User: The target is the uncharacterized protein YOR238W from Saccharomyces cerevisiae.

Target sequence: MDEKVELILVPCHSIWKSSSHPSDNSVNLGQLPEYWHLAPFQYEGNDHLAFIKHGLTAIKLLLQRFDTATVIFSGSQTKKEAGAISEAQSYYFLFEKLIRYVMSNDNIDVPNFDNELRLLLKEVKNLLSSQNVNVDELFYGGSITTEEFSLDSFDNLIYSIYRFEEVNKKFPQKITIIGFAFKMPRFISCHAKAIDYPQSNITYIGIDPKPANYNQTQLSKYYDDLVQMEDKNALSLFSSDWYATKDRLLTKKRSRNPFNRTAPYAQNIFCKENGKRIEGIEDDEEYFETKIKCKMPWSSPRQ

Starting nanobody, numbered sequentially along the chain: QLQLVESGGGLVQAGGSLRLSCTASTSDYAMGWFRQGPGKEREFVASISWSGGSTYYADSVKGRFTISRDNAKNTLYLQMNSLKSEDTAVYYCAAGEWYSDLSYDYWGKGTRVTVSS

Backbone model:
């Protein structure tokens, strides 16, 4: 009997290039930045290594909670140059490849993984071996899946909740989000509140990017800039546009959908009957009070 | 909406120098240069933080290329010295808001650099 109650959510941030191969006969496990479609800001912090840490942490948690959790990688087909592959699907492919690699090799010292990632990979390998895990069951048995229509962090949360219901026939009673530590306030203080998800039932595990070879002064500056830009480019915007239906956030969302995908989640209150998104919510607090508060399947009872 | 316009490409002999420019409609972005050589995938060249305080380079161009920006003019530069035939490519300017939900959504049309032996 499958009593899935926990959503383990991994918001995705790039597309892994599965067809890229090293000239030095090593295997592409996502360890180099050129194996990803990265933005200019994603190189300094070795963001691609953080992506792998997020996914491996999710799989580690799943192995500890196999009977009750579902992992969802969440992210859409956001790059024309990558073709019709979503961020979520590329993560799914990468992590299947990586897990089969560690199960097939005694030496799992992957070149260009940093020390934290090497230790995490070893922990995951030990769990796989000690529990005698069937990798086909892990990946093809419904415990790991994708959400492929999200165009921003608000979508990552709300669409993954509906995807979880689509696959498990009930809404998650508990959510664990695994992402960048500096993004925690937008998920917890903005998105979860905006959809009336109980704060006691949602947890955030944060793993930040890590620049290589920085001294302490350089590291402090990097993380200060990171937090400042998160506030400027995301947190403060979502604070005044809770559902991403207006102005800058809507424009950004539209630009992330070059393949014109429409989410198929029939019960999603934020979509119209024809599958199109709700746009132009002028008063977010009024919308919350009249449409959302105490009215979602996951809402707490009214006091 | 961010607009990116590259300039400064051209034909140059090996060992020579060239300076590329990219004008943006605003300065609040992390910016970088990418290139695509004949028959190759687009590859990263260099990036610079929105403040200009941090730069990062692909190994193939370290020591030869210098990225810089002038935020008063909303302009990104790439100084390319000691050019090699392998540097022949279309060079693209790219920009992304730091840790928005976008990976990078803003690209210029590119400027061609040809290095002759």
């Amino acid at each position: 009997m499958d009593e899935k109650v926990e959503l383990i959510l991994v918001p995705c941030h790039s597309i892994w290039k599965s067809s890229s191969h090293p000239s030095d006969n090593s295997v592409n496990l996502g360890q180099l930045p050129e194996y990803w479609h990265l933005a200019p800001f994603q190189y300094e912090g070795n963001d691609h290594l953080a992506f792998i840490k997020h996914g491996l942490t999710a799989i580690k948690l799943l192995l500890q909670r196999f009977d009750t959790a579902t992992v969802i990688f969440s992210g859409s087909q956001t790059k024309k140059e990558a073709g019709a592959i979503s961020e979520a699907q590329s993560y799914y492919f990468l992590f299947e490849k990586l897990i089969r690699y560690v199960m097939s090799n005694d030496n799992i010292d992957v070149p260009n993984f940093d020390n934290e990632l090497r230790l995490l990979l070893k922990e995951v390998k030990n769990l796989l071996s000690s529990q005698n895990v069937n990798v086909d069951e892990l990946f093809y048995g419904g415990s790991i899946t994708t959400e492929e229509f999200s165009l921003d962090s608000f979508d990552n949360l709300i669409y993954s909740i509906y995807r979880f219901e689509e696959v498990n026939k009930k809404f998650p009673q508990k959510i664990t989000i695994i992402g960048f530590a500096f993004k925690m306030p937008r998920f917890i203080s903005c998105h979860a509140k905006a959809i009336d998800y109980p704060q006691s039932n949602i947890t955030y595990i944060g793993i930040d990017p890590k620049p290589a070879n920085y001294n302490q002064t350089q590291l402090s500056k990097y993380y200060d800039d990171l937090v400042q830009m998160e506030d400027k480019n995301a947190l403060s915007l979502f604070s005044s546009d809770w559902y991403a239906t207006k102005d800058r956030l809507l424009t950004k969302k539209r630009s992330r959908n070059p393949f014109n995908r429409t989410a198929p989640y029939a019960q999603n209150i934020f979509c119209k009957e024809n599958g199109k998104r709700i746009e132009g919510i002028e008063d977010d607090e009024e919308y919350f009070e009249t449409k959302i508060k105490c009215k979602m399947p996951w809402s707490s009872p009214r006091q | 909406q961010l607009q990116l316009v590259e300039s400064g490409g051209g034909l140059v002999q090996a060992g020579g120098s060239l300076r590329l420019s990219c004008t943006a409609s605003t300065s609040d972005y992390a910016m970088g240069w990418f290139r695509q050589g004949p028959g190759k995938e687009r590859e990263f060249v260099a990036s610079i933080s929105w403040s200009g305080g941090s730069t990062y380079y692909a190994d193939s161009v370290k020591g030869r290329f210098t990225i810089s920006r002038d935020n008063a003019k909303n302009t990104l530069y790439l100084q390319m010295n000691s050019l090699k035939s392998e540097d022949t490519a279309v060079y693209y300017c790219a920009a992304g808001e730091w840790y928005s939900d976008l990976s990078y959504d803003y690209w210029g049309k590119g400027t061609r650099v040809t290095v002759s032996s």

Expert: Every structure and binding outcome here is computed rather than measured.

User: What would you expect from swapping the binder's threonine 26 to glycine and serine 47 to alanine?

Expert: Expect roughly unchanged binding, so the starting design stays the current lead. Ala47 loses serine's hydrogen bond to the backbone of target Pro40, apparently at little cost. Position 26 has no steady contact either way.

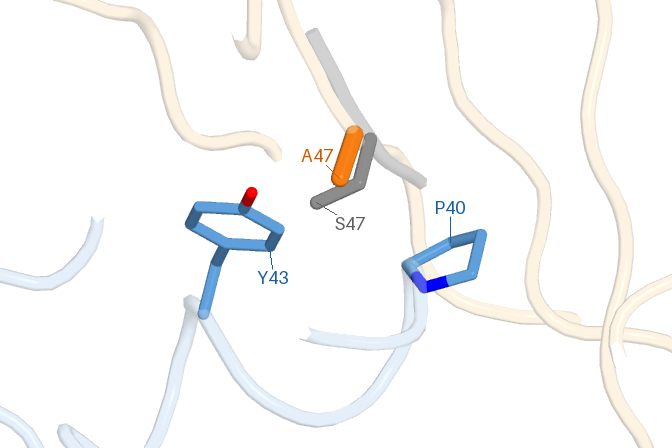
Serine 47 to alanine near target Pro40 and Tyr43, with the old side chain gray, the new one orange and target residues blue. The close-ups each come from a single predicted structure, whose polar contacts are dashed; the description keeps to bonds found in a majority of the models.

User: Which way does binding move with threonine 26 to glycine and serine 100 to glycine?

Expert: No real shift is predicted, and the current lead stands. Ser100 only grazes the target, including Arg186 and Lys252, so glycine probably has little to lose.

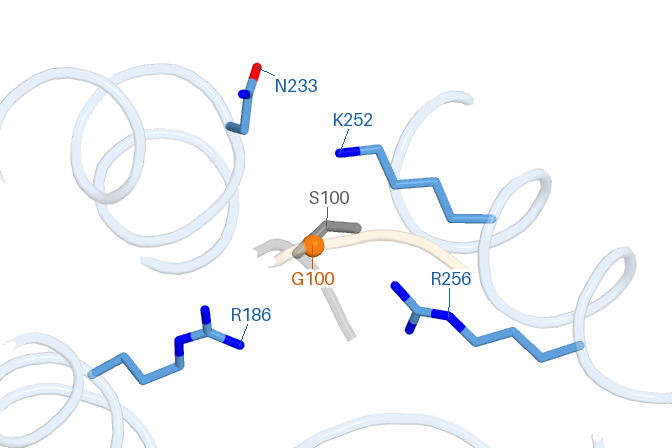
Serine 100 to glycine, with target Arg186, Asn233, Lys252 and Arg256.

User: After threonine 26 to glycine and serine 54 to glutamine, does the nanobody bind more or less avidly?

Expert: Slightly more avidly, by prediction, and this becomes the current lead. Ser54 hydrogen-bonds to target Glu44, whereas the longer Gln54 rests against it. Gly26 makes no steady contact, so glutamine is the likelier cause, though it is not isolated here.

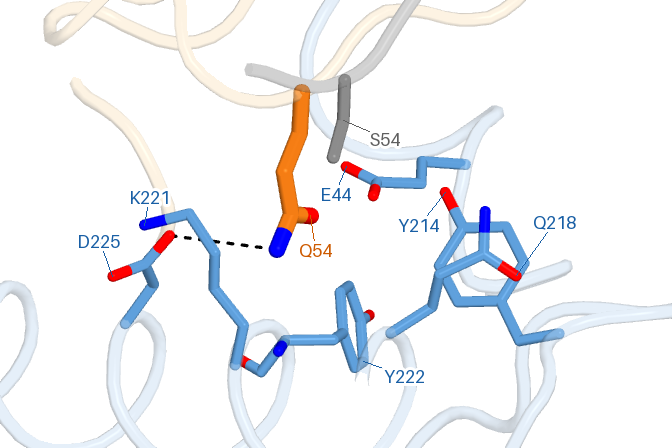
Serine 54 to glutamine, with target Glu44, Tyr222 and Asp225.

User: Would glutamine 54 to serine with tryptophan 98 to tyrosine bind more weakly or more strongly?

Expert: Probably neither; modelled binding is about equal, and neither swap is kept. Ser54 regains its hydrogen bond to target Glu44. Tyr98 loses tryptophan's contact with target Asp225 but still meets Phe41 and Met229, and its backbone still bonds to Asn233.

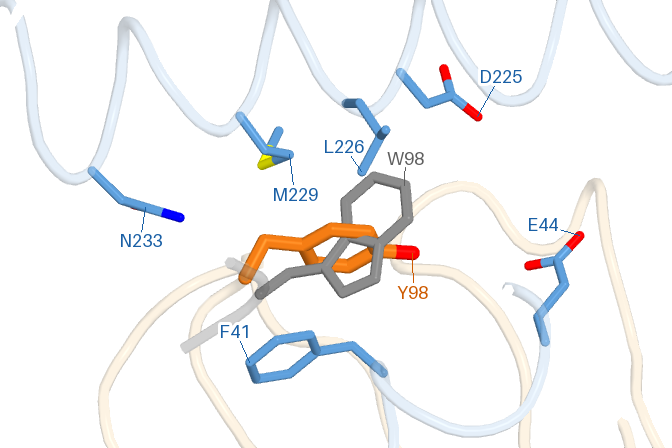
Tryptophan 98 to tyrosine, with target Phe41, Asp225, Met229 and Asn233.

User: What should I expect from glutamine 54 to threonine alone?

Expert: Expect weaker binding, so Gln54 stays. Threonine still touches target Glu44 and adds Tyr214, so the contacts do not explain the drop. A short, branched side chain may suit this spot less than a long, flexible one.

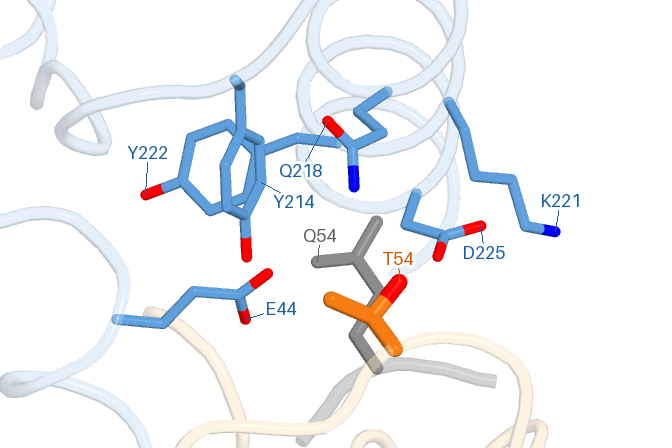
Glutamine 54 to threonine, with target Glu44 and Tyr214.

User: In which direction do serine 47 to threonine and glutamine 54 to serine take binding?

Expert: Downward, in the prediction, and both are dropped. Thr47 adds a hydrogen bond to the backbone of target Pro40 and contact with Tyr43, while Ser54 bonds to target Glu44. Binder Tyr104, however, leaves target Arg256. The cause is unclear, but extra hydrogen bonds evidently guarantee no gain.

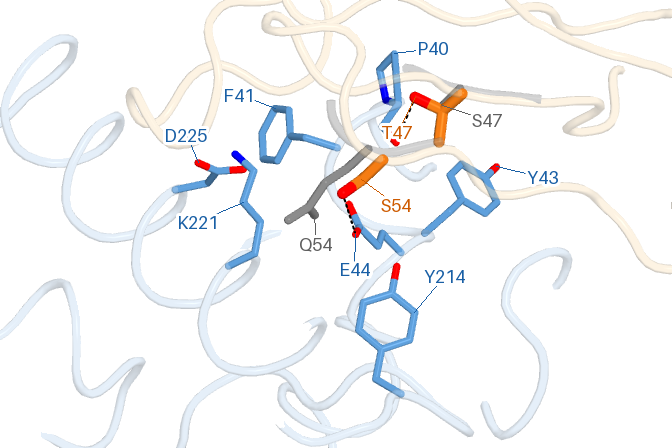
Glutamine 54 to serine and serine 47 to threonine, with target Pro40, Tyr43 and Glu44.

User: Is binding more or less avid after tyrosine 56 to arginine and tryptophan 98 to leucine?

Expert: Far less avid, the prediction suggests, and the variant is discarded. In the current lead, Tyr56 lies against target Tyr43 and Glu44, and Trp98 against target Phe41, Asp225 and Met229. The variant cannot be placed reliably on the target, so lost aromatic packing is only a guess, and neither swap can be blamed alone.

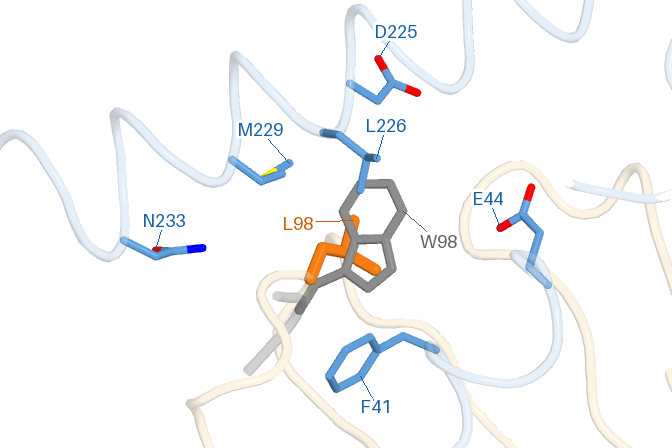
Tryptophan 98 to leucine, with target Phe41, Asp225 and Met229.

User: Would glutamine 54 to serine with leucine 102 to methionine be weaker or stronger than the current lead?

Expert: Slightly weaker, as modelled, so neither is kept. Ser54 only brushes target Glu44, where glutamine sits snugly. Met102 trades leucine's contact with target Leu151 for Thr78, Ser255 and Arg256.

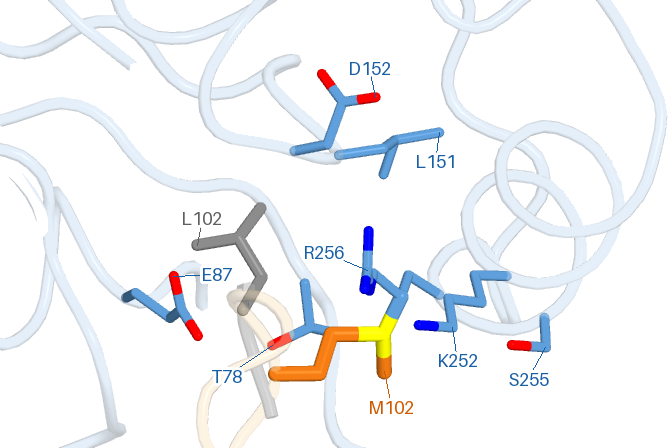
Leucine 102 to methionine, with target Thr78, Leu151, Ser255 and Arg256.

User: What would you expect from serine 47 to tyrosine, glutamine 54 to arginine and serine 103 to aspartate?

Expert: Expect stronger binding; all three enter the current lead. Tyr47 extends serine's contact with target Pro40 to Phe41 and Glu44. Arg54 reaches target Tyr222 and forms salt bridges with Glu44 and Asp225, which neutral glutamine cannot do. Asp103 sits near the like-charged target Glu87, a possible cost. The ring and the bridges plausibly drive the gain, but their shares are unknown.

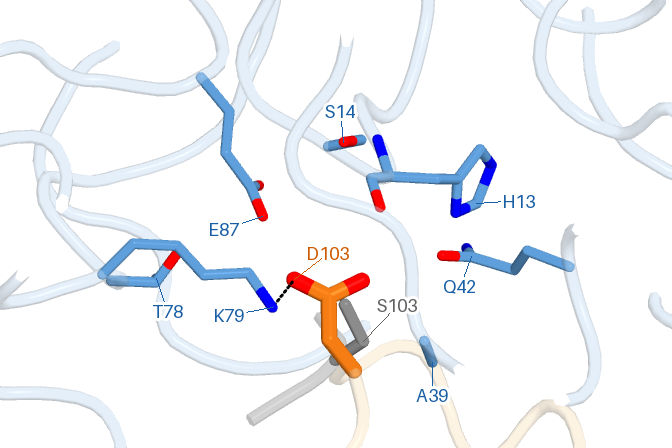
Serine 103 to aspartate, with target Thr78, Lys79 and Glu87.

User: Which way does binding go with tyrosine 47 to tryptophan, aspartate 101 to tyrosine and tyrosine 104 to glutamate?

Expert: Predicted binding goes down, and the current lead holds. Trp47 covers the same residues as tyrosine, and Glu104 gains a hydrogen bond to target Ser255. Tyr101 finds target Phe238 and Leu249, among others, but gives up aspartate's salt bridge to Arg186 and hydrogen bonds to Ser153. Binder Trp98 also loses its backbone bond to target Asn233. These polar losses may outweigh the new packing.

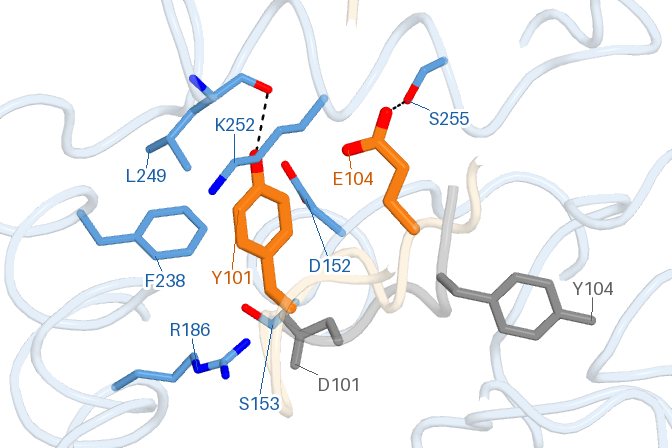
Aspartate 101 to tyrosine and tyrosine 104 to glutamate, with target Ser153, Arg186, Leu249 and Ser255.

User: After glycine 96 to serine, tryptophan 98 to proline, leucine 102 to threonine and tyrosine 106 to valine, is binding more or less avid?

Expert: More avid, as computed, and all four carry forward. Ser96 meets target Phe41, where glycine has no steady contact. Pro98 gives up target Tyr222 and Asp225 but retains Phe41, Met229 and the backbone bond to Asn233; its rigidity may steady the loop. Thr102 exchanges target Leu151 for Lys252, and position 106 stays off the interface. No single swap can take the credit.

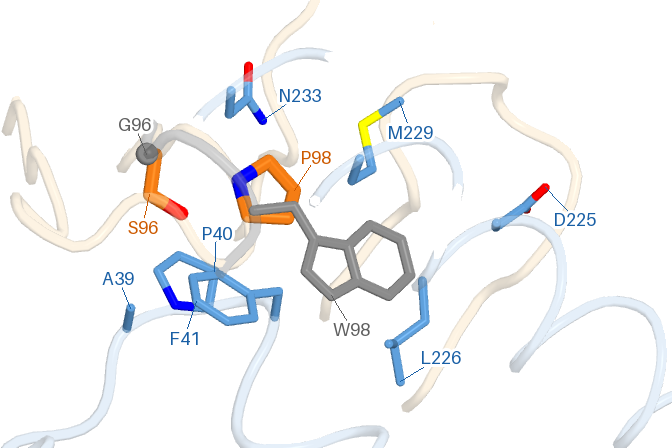
Tryptophan 98 to proline and glycine 96 to serine, with target Phe41, Met229 and Asn233.

User: Would tyrosine 29 to phenylalanine, arginine 54 to serine and valine 106 to tyrosine weaken or strengthen binding?

Expert: They are predicted to weaken it, so none is kept. Ser54 loses both salt bridges, to target Glu44 and Asp225, and binder Tyr99 loses packing against target Asp47 and Pro209. Positions 29 and 106 have no steady contacts, which points toward the missing arginine.

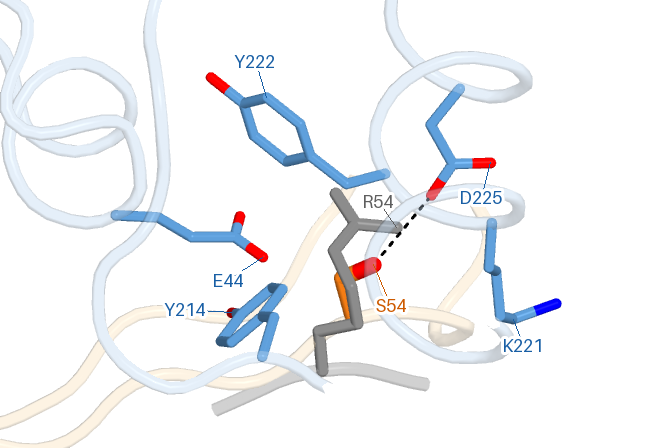
Arginine 54 to serine, with target Glu44, Tyr222 and Asp225.

User: What do you expect from glycine 26 to glutamate, glycine 53 to aspartate, serine 96 to alanine and tyrosine 104 to methionine?

Expert: Expect stronger binding, making this the current lead. The contacts explain little: Glu26 has none that persist, Asp53 only skims target Lys221, Ala96 keeps target Phe41, and Met104 loses tyrosine's contact with target Ser255. Binder Asp105 no longer sits near target Glu81, which might ease repulsion.

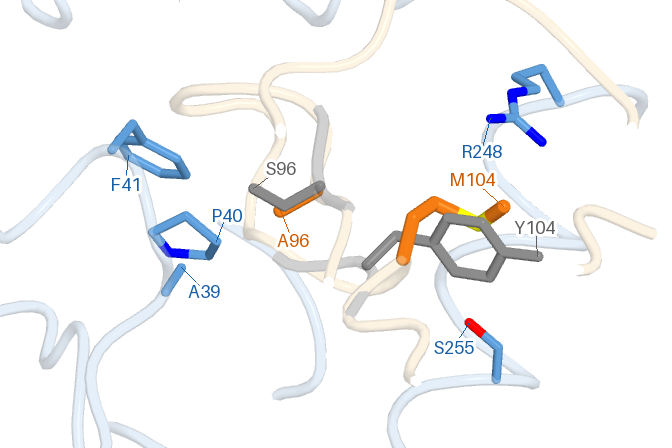
Serine 96 to alanine and tyrosine 104 to methionine, with target Phe41 and Ser255.

User: In which direction does tyrosine 99 to isoleucine move binding?

Expert: In neither, by prediction, so Tyr99 stays. Isoleucine loses the hydrogen bonds to target Asp47 and Tyr222 and much of the ring's packing. It keeps target Phe182, Leu226 and the backbone bond to Arg186, and adds Met229 and Glu230, which may compensate.

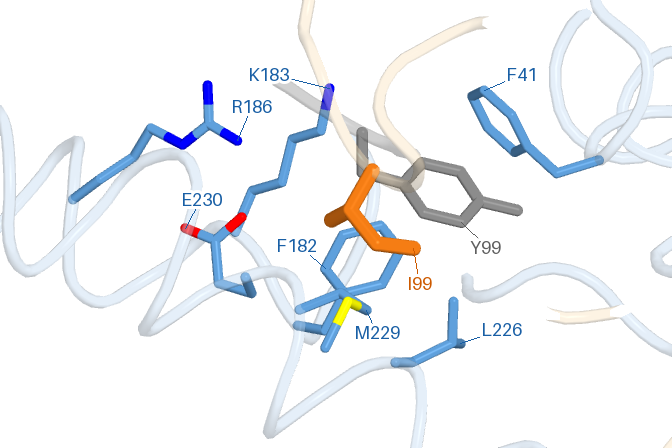
Tyrosine 99 to isoleucine, with target Phe182, Arg186, Leu226 and Met229.

User: After tryptophan 50 to tyrosine and threonine 102 to tyrosine, does it bind more or less avidly?

Expert: Apparently neither; computed binding is similar, and the current lead remains. Tyr50 loses tryptophan's hold on target Asp225, Gln228 and Met229. Tyr102 replaces a threonine that now hardly reaches the target, and hydrogen-bonds to target Ser14, Gln42 and the His13 backbone. Loss and gain may cancel.

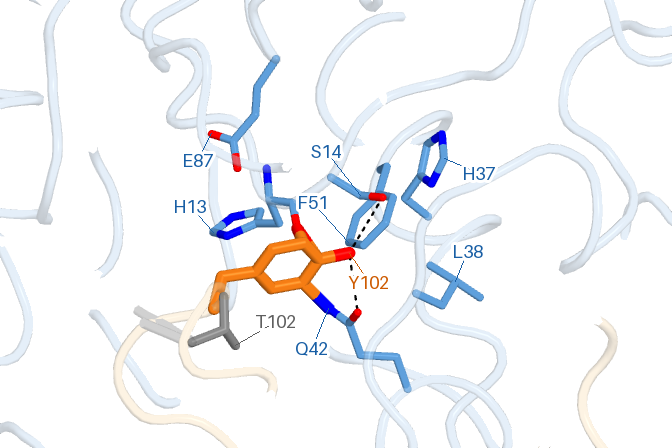
Threonine 102 to tyrosine, with target His13, Ser14, Gln42 and Phe51.

User: Which design is best overall?

Expert: The one carrying Glu26, Tyr47, Asp53, Arg54, Ala96, Pro98, Thr102, Asp103, Met104 and Val106. It is predicted to bind far better than the start, with moderate confidence in the modelled interface.

Its sequence: QLQLVESGGGLVQAGGSLRLSCTASESDYAMGWFRQGPGKEREFVAYISWSGDRTYYADSVKGRFTISRDNAKNTLYLQMNSLKSEDTAVYYCAAAEPYSDTDMDVWGKGTRVTVSS

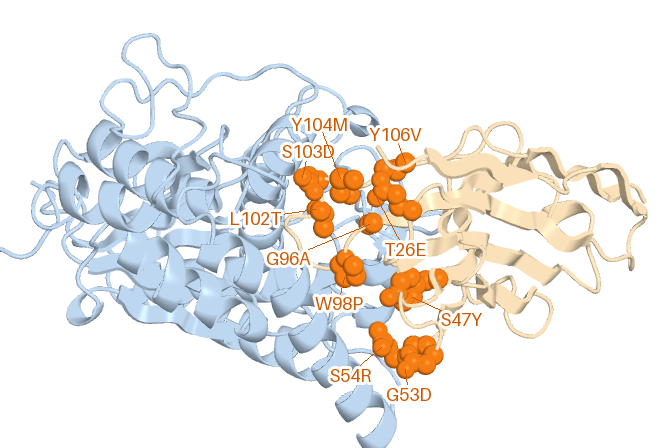
The final complex, with the target pale blue, the binder pale orange and side chains that differ from the start as orange spheres.

User: What does this target want from a binder?

Expert: The predictions favor covering target Pro40, Phe41 and Tyr43 with aromatic side chains, here binder Phe34, Phe44, Tyr47 and Tyr56. Target Met229 is met by binder Trp50 and Pro98. Position 98 need not be large, since tryptophan, tyrosine and proline can all keep that contact and the backbone bond to target Asn233. Position 99 accepts tyrosine or isoleucine against the hydrophobic target Phe182 and Leu226.

Around that core they favor complementary charges: a long, positive binder Arg54 for target Glu44 and Asp225, and binder Asp101 for target Lys183 and Arg186. Both preferences are inferred from combined swaps. Binder Asp28 pairs with target Lys232, and binder Glu97 with target Arg248 and Lys252, though neither is varied.

The predictions generally disfavor a short side chain at binder position 54. They also suggest caution about trading the polar bonds of Asp101 for bulk, and weigh heavily against combining Arg56 with Leu98.